Designing a minibinder against a Pedobacter DUF4382 protein

A tryptophan sits on a strand of our target, a DUF4382 domain-containing protein from Pedobacter, with threonines and arginines nearby. Our helical, 80-residue minibinder lies across these strands and their loops. Every structure and outcome here is computed, and none rests on measured binding.

Target sequence: MMLTVLLTTLTITSCSKKDDDATNDGSFHLNAKIGSKDRTFSDLRARWVDGGNYLEITGRVSSNEWLTITVLNQTTRVPIGKYNLDDNTPFSLLTTYTLIENNTQKNYTASRATVWPDLFNLEITKIDNNVVEGKFTGTLVIGSGLTTLETITVENGSFSVPFK

Starting binder: VDDDDDDDELFELFRRFNEPLLYLQLAIDQGDDEKVKEIISELSELAEEIAEKMGNPKVYDSLVDAVFNVYYRAVRRKSQ

The two are predicted to dock like this:
């Protein structure tokens, strides 16, 4: 007689009523520590821009705060691997973190540059038709001409973002 | 509803700005002067559209500064 099993099942069902986040396909994420603050991004989207070789990964904290990671390989789609800004990188890599305040913007960028403080290290650990996953770190800048006006650090970047 | 549409439009404009900015670096690396001119013109048009959407002409100046930041970095790198 297995009455104990039935009681255990009811308890589990009651405890997990609001915990769909772990058992559903809602396990996607984009997180990073930016400027010493932990940020959790939502509205996650990965796409091949115009069906091409340009991979775009986006997430939004709000209507006024978002992150865009872009990678381009001219000859093929972007494979799994490690991508570093500017050091004989076989790919073009651009990352922006945008804040909108009082009808003005701060647009922090890590782009392909020499002898500048920008850094971006991206690892793509999984890519298939449904999801792109990976990790990132960096230093993004606000620049004007040849001048660096501000820097911001990006640490502990982690993502699992659905293609849409 | 109008605020949501404007916010989505602004996000999409900034997203569209990133693509030609990435290709600008590549065109400079390749020495394709005609492509560089085309891309800078596209970026200028997008910067104008963003500044209009934000109601702030100084945003145009800031975005153009960012384009020149990328441009001069790429030119300096190639000349080394």
């Amino acid at each position: 007689m297995m009455l104990t099993v039935l009681l255990t099942t009811l308890t589990i069902t009651s405890c997990s009523k609001k915990d769909d986040d772990a058992t559903n396909d809602g396990s996607f994420h984009l997180n990073a520590k930016i400027g010493s603050k932990d940020r959790t991004f939502s509205d996650l989207r990965a796409r091949w821009v115009d069906g091409g070789n340009y991979l775009e990964i986006t997430g939004r904290v709000s209507s006024n705060e978002w992150l865009t990671i872009t990678v381009l390989n001219q000859t093929t789609r972007v494979p799994i691997g490690k991508y570093n800004l500017d050091d004989n990188t076989p790919f073009s890599l651009l990352t922006t973190y945008t804040l909108i305040e009082n009808n003005t913007q701060k647009n922090y960028t890590a782009s392909r540059a020499t002898v500048w403080p920008d850094l971006f290290n991206l690892e793509i650990t999984k890519i298939d038709n449904n999801v792109v996953e990976g990790k990132f770190t960096g230093t993004l800048v606000i620049g004007s001409g040849l001048t660096t006006l501000e820097t911001i650090t990006v640490e502990n970047g982690s993502f699992s973002v659905p293609f849409k | 509803v109008d605020d949501d549409d404007d916010d989505d439009e602004l996000f999409e404009l900034f997203r569209r700005f990133n693509e030609p900015l990435l290709y600008l670096q590549l065109a400079i690396d390749q020495g394709d002067d005609e492509k560089v001119k085309e891309i800078i013109s596209e970026l200028s048009e997008l910067a104008e559209e963003i500044a209009e959407k934000m109601g702030n002409p100084k945003v145009y100046d800031s975005l153009v500064d960012a384009v020149f930041n990328v441009y001069y970095r790429a030119v300096r790198r190639k000349s080394q």

All mutations are in the binder. Each design is compared with the parent sequence, the best so far, and is carried forward only if it improves on it.

Q: In helix 3, Y72 rests against the target's loop residue L146. What does Y72->M do?

A: The modelled interface improves, and M72 enters the parent sequence. Methionine touches target G145 as well as L146, and binder F68, N69 and R76 gain contacts along this stretch. A flexible side chain may let the helix settle closer.

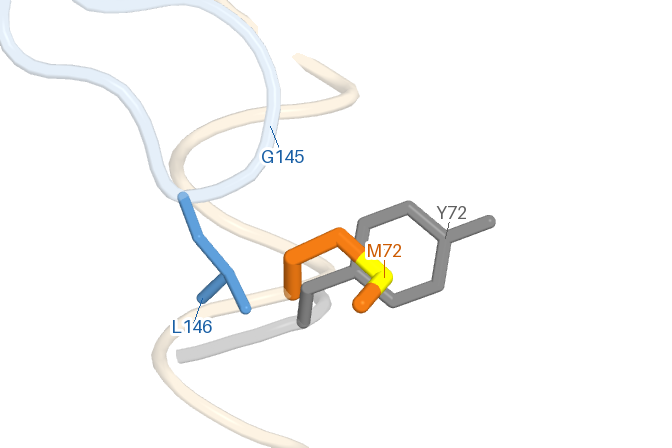
Y72->M beside target G145 and L146, with the old side chain gray, the new one orange and target residues blue. Only one of the repeated predictions is pictured each time, with dashes for its possible hydrogen bonds; the discussion ignores those that don't recur across predictions.

Q: F11, in helix 1, lies against target T58, R60 and W66. How does F11->L fare?

A: Predicted binding is weaker. Leucine keeps R60 and W66 but loses T58, probably because it covers less surface than the ring.

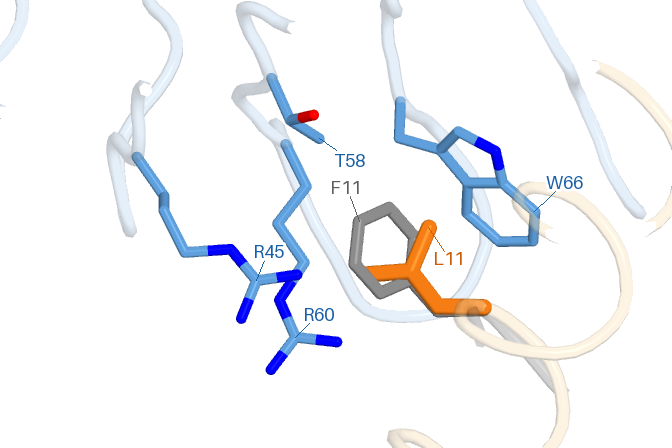
F11->L with target T58, R60 and W66.

Q: One turn along, F14 contacts target W66, T98, I100 and Q105. What about F14->L?

A: The predicted loss is large. No reliable bound arrangement emerges, so we cannot read new contacts, but the ring may be needed to fill this partly hydrophobic patch.

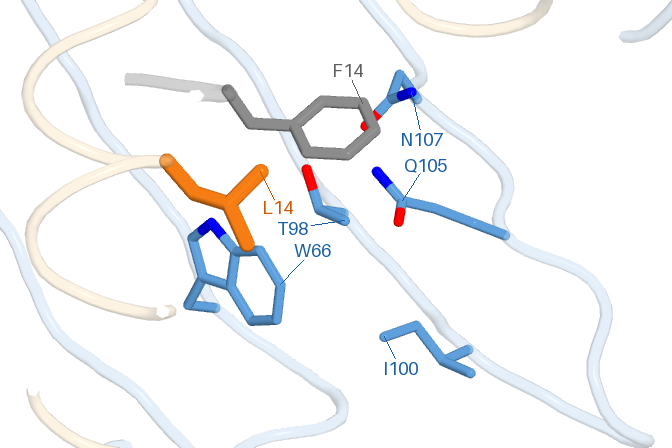
F14->L with target W66, T98, I100 and Q105.

Q: In helix 3, A66 grazes target G143, while N69 touches G143 and S144 and hydrogen-bonds to the G145 backbone. What follows from A66->I with N69->F?

A: The design is inferior by the score. I66 meets target N107, and F69 meets S111, A113 and V141. Losing the backbone hydrogen bond may matter, though we cannot separate the two mutations.

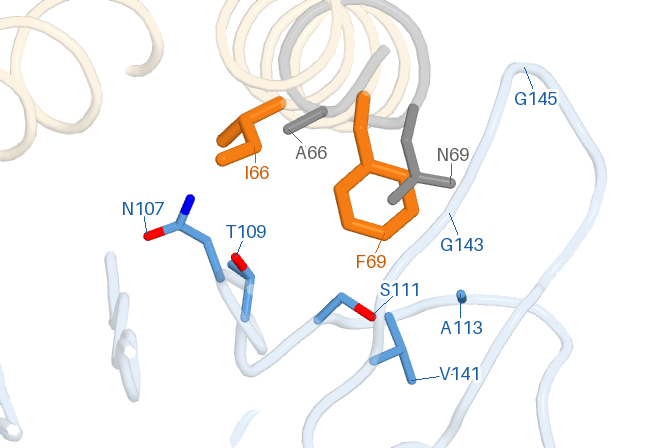
A66->I and N69->F near target N107, S111, A113, V141 and G145.

Q: L10, in helix 1, leans on target I100. What happens with L10->A?

A: The modelled interface deteriorates sharply. Alanine makes no lasting contact, and binder N18, L22 and M54 each lose packing. Leucine plausibly seals the edge of the hydrophobic patch.

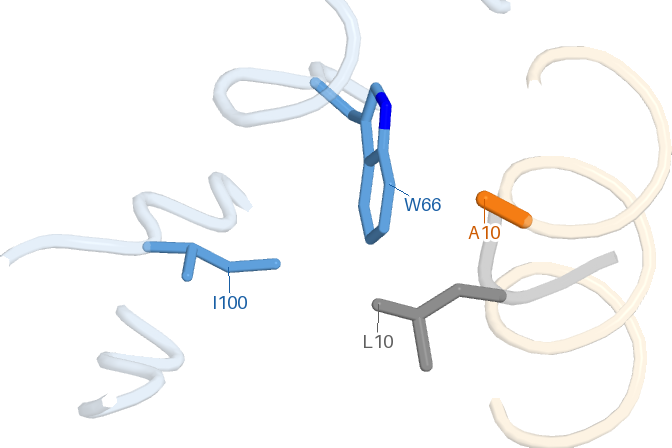
L10->A near target W66 and I100.

Q: Back at A66, which only brushes target G143, what does A66->D do?

A: Predicted binding is about the same. Aspartate hydrogen-bonds to target N107, but losses elsewhere, including binder D29's salt bridge to target R112, may offset that.

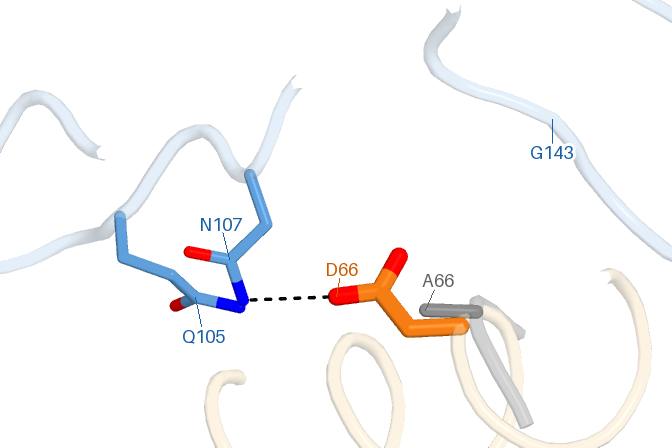
A66->D with target Q105, N107 and G143.

Q: S62, in helix 3, hydrogen-bonds to target Q105. How does S62->A compare?

A: There is no clear predicted gain or loss. Alanine only skims Q105, so the bond seems dispensable, perhaps because water serves as well.

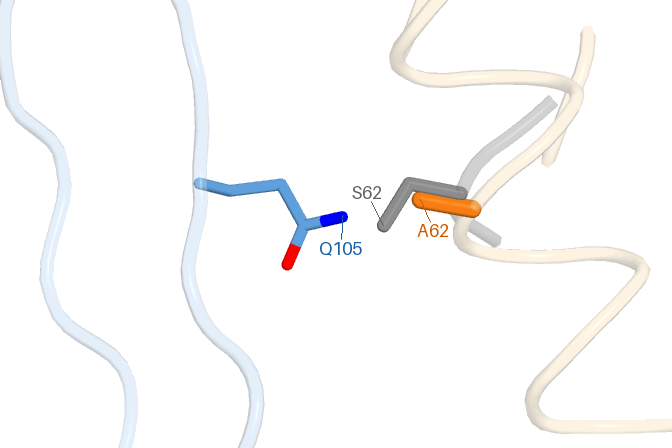
S62->A beside target Q105.

Q: Its neighbour L63 has just a glancing contact with target Q105. What comes of L63->Y?

A: We get a predicted loss. Tyrosine hydrogen-bonds to Q105 and lies against both it and N107, but binder F14 loses target T98 and Q105. The added bulk may disturb a more valuable contact.

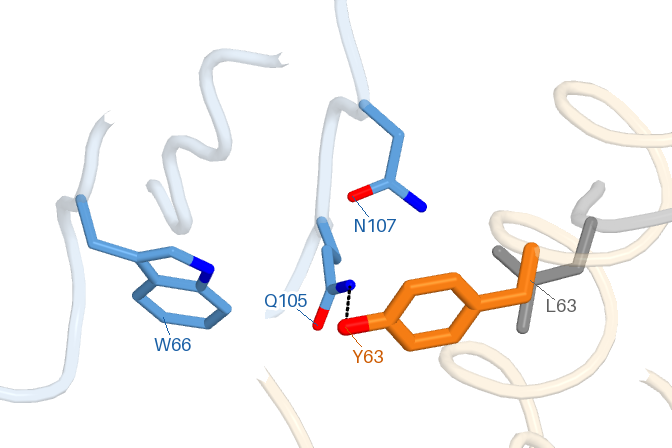
L63->Y with target W66, Q105 and N107.

Q: F11 and F14 share target W66, with F11 also on T58 and R60, and F14 on T98, I100 and Q105. What if we combine F11->L and F14->M?

A: Predicted binding is much weaker. L11 retains only W66, and M14 only T98. The loss exceeds that of F11->L alone, suggesting that methionine also substitutes poorly for the ring at 14.

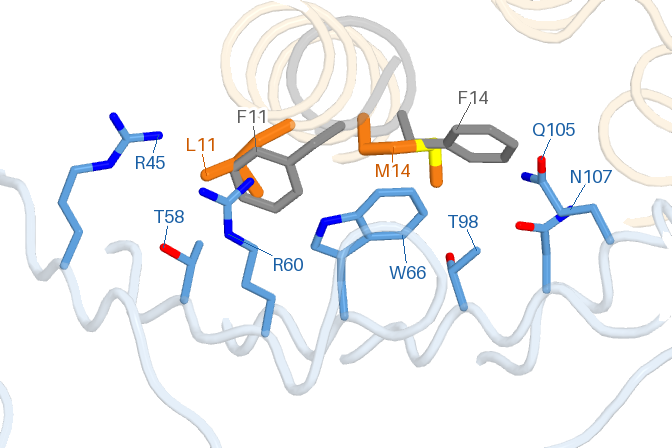
F11->L and F14->M with target T58, R60, W66, T98 and Q105.

Q: In the current parent, E12 of helix 1 makes only slight contact with target R45. What does the charge reversal E12->R do?

A: The design is level by the score. R12 finds no stable partner, and presumably has room to avoid the target's positive charge.

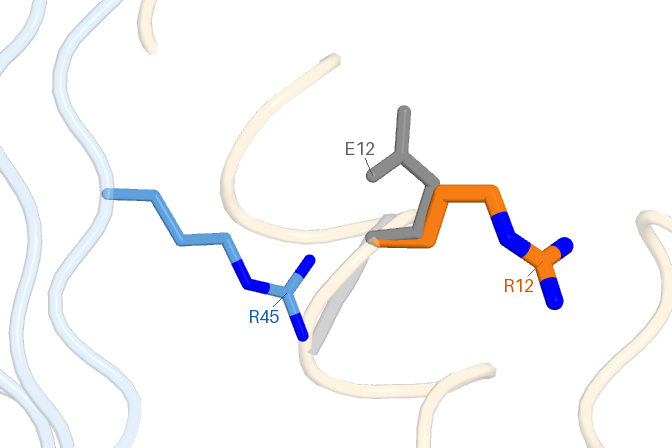
E12->R near target R45.

Q: R73, in helix 3, lies on target W116, forms a salt bridge with D118 and hydrogen-bonds to T148. And R73->K?

A: Predicted binding is stronger, so K73 joins M72 in the parent sequence. Lysine keeps W116 and D118, touches A113 and gives up T148. Its slimmer tip may fit better, though the contacts hardly explain the gain.

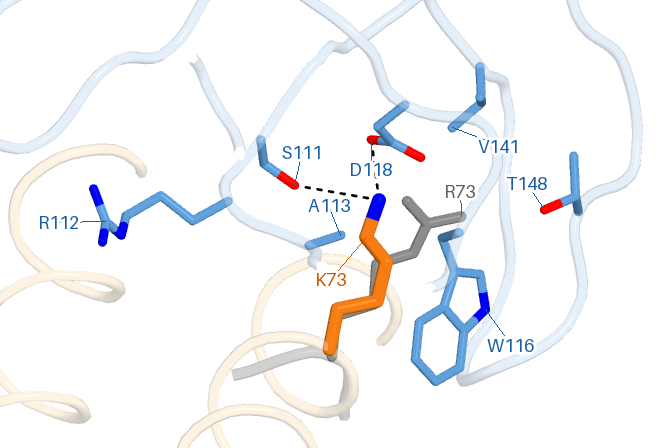
R73->K with target A113, W116, D118 and T148.

Q: M54, in helix 2, nestles against target I100, N103, T104 and Q105. How does M54->K fare?

A: It is far inferior by the score. Lysine keeps only I100, which binder L10 and F14 both lose. A charge probably disrupts the hydrophobic cluster around that isoleucine.

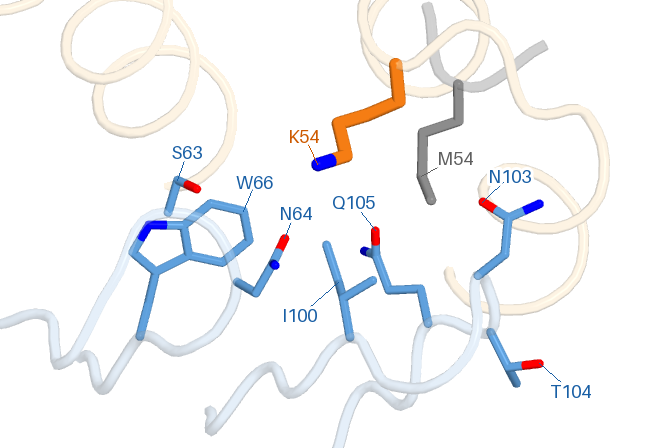
M54->K with target I100, N103, T104 and Q105.

Q: In helix 1, D7 hydrogen-bonds to target S63, and Q25 touches S111 and R112, bonding to the latter's backbone. What do D7->S and Q25->T do together?

A: The modelled interface is essentially as good as before. S7 makes no persistent contact and T25 scarcely reaches R112, so these polar contacts appear to contribute little.

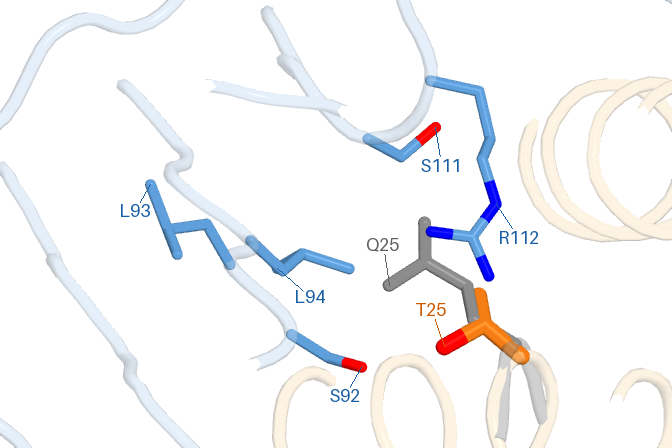
Q25->T near target S111 and R112.

Q: L22, in helix 1, sits among target Y54, T70, L72, S92 and L94. What about L22->I?

A: Predicted binding holds steady. Isoleucine keeps those partners and adds V71 and L93. This patch seems to accept either hydrophobic shape.

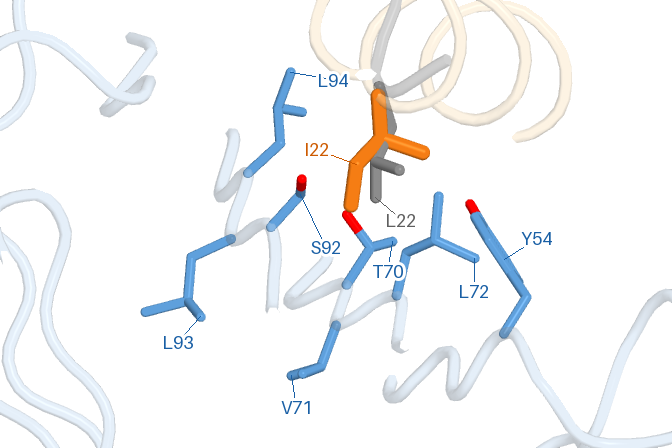
L22->I with target Y54, T70, L72, S92 and L94.

Q: We return to F11, on target T58, R60 and W66. What is the effect of F11->T?

A: The modelled interface deteriorates. Threonine reaches only W66, and binder L10 and F14 lose target I100. As with leucine, a smaller side chain seems unable to cover the site.

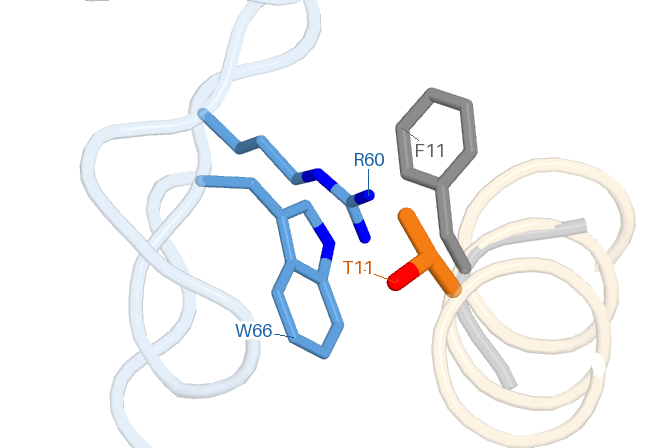
F11->T near target R60 and W66, with the old binder laid onto the new pose.

Q: L26, in helix 1, touches target Q74. How does L26->I compare?

A: The two are about even by the score. Isoleucine also reaches target L72 and S92, but these contacts evidently add little.

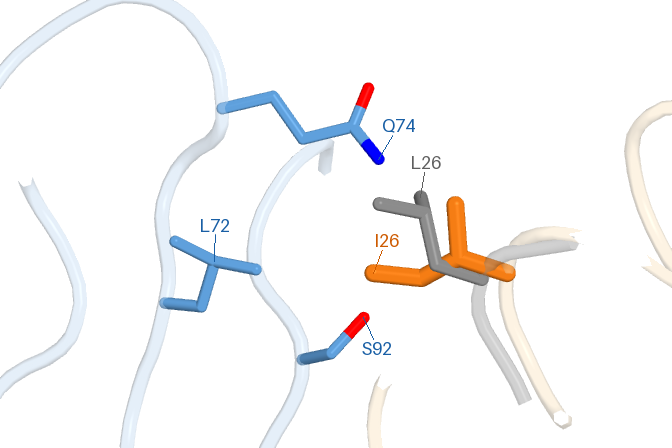
L26->I with target L72, Q74 and S92.

Q: With F11 still against target T58, R60 and W66, what does F11->K do?

A: It brings a large predicted loss. The binder's placement becomes uncertain, so any reason is tentative, but lysine both removes the ring and would put a positive charge near R60.

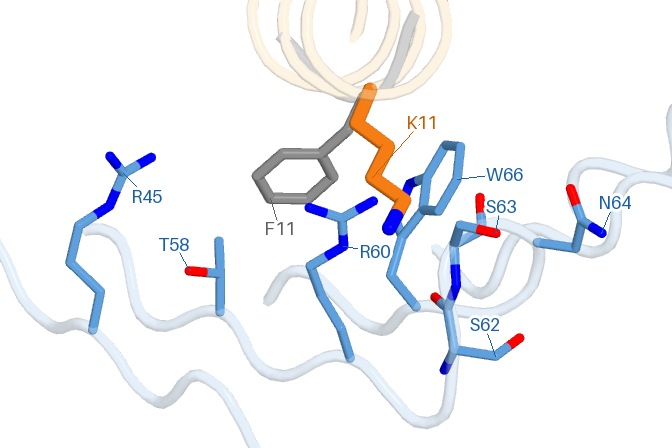
F11->K near target T58, R60 and W66, with the variant laid onto the earlier design's pose.

Q: R15, in helix 1, forms a salt bridge with target E56 but lies near R45 and R47, while A66 grazes G143. What follows from R15->L with A66->Q?

A: The modelled interface improves, and both mutations are kept. L15 lies on target E56, T58 and T68, while Q66 hydrogen-bonds to N107 and T109. Relief of charge repulsion, new packing and the new bonds could each help, and neither mutation is tested alone.

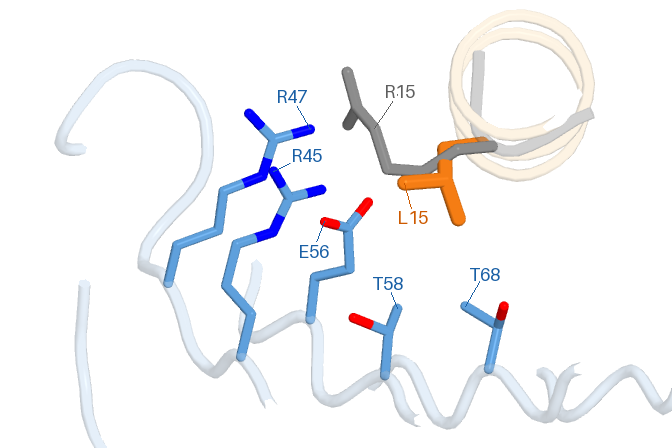
R15->L with target R45, R47, E56, T58 and T68.

This design is the best overall. It carries R15->L, A66->Q, Y72->M and R73->K, and its predicted binding is much stronger than the starting binder's, with a confidently modelled interface.

Final binder: VDDDDDDDELFELFLRFNEPLLYLQLAIDQGDDEKVKEIISELSELAEEIAEKMGNPKVYDSLVDQVFNVYMKAVRRKSQ

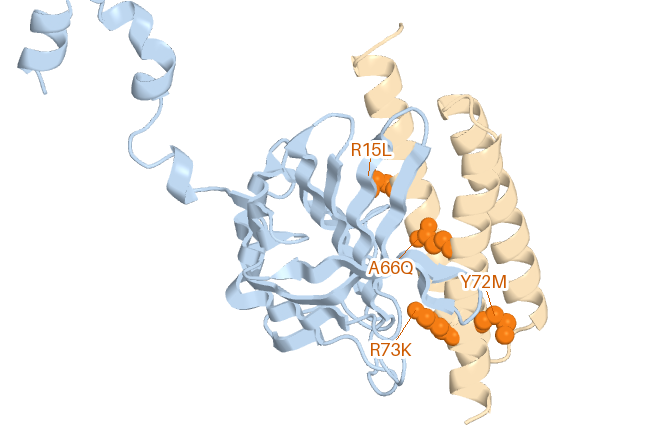
The final complex, with the target pale blue, the binder pale orange and side chains that differ from the start as orange spheres.

What, then, does this target want? The predictions favor a hydrophobic core around its W66 and I100, supplied by binder phenylalanines at 11 and 14, leucine at 10 and methionine at 54. Leucine or isoleucine serves at binder 22 and 26. In helix 3 they favor methionine at 72 against target G145 and L146, and lysine at 73 by W116 and D118. Leucine at 15 and glutamine at 66 are favored as a pair, while the polar contacts of binder 7, 12, 25 and 62 look negotiable.

The predictions argue against shrinking the core side chains, placing lysine at binder 11 or 54, putting tyrosine at 63, or pairing isoleucine at 66 with phenylalanine at 69. Extra contacts offer little when they unsettle the core.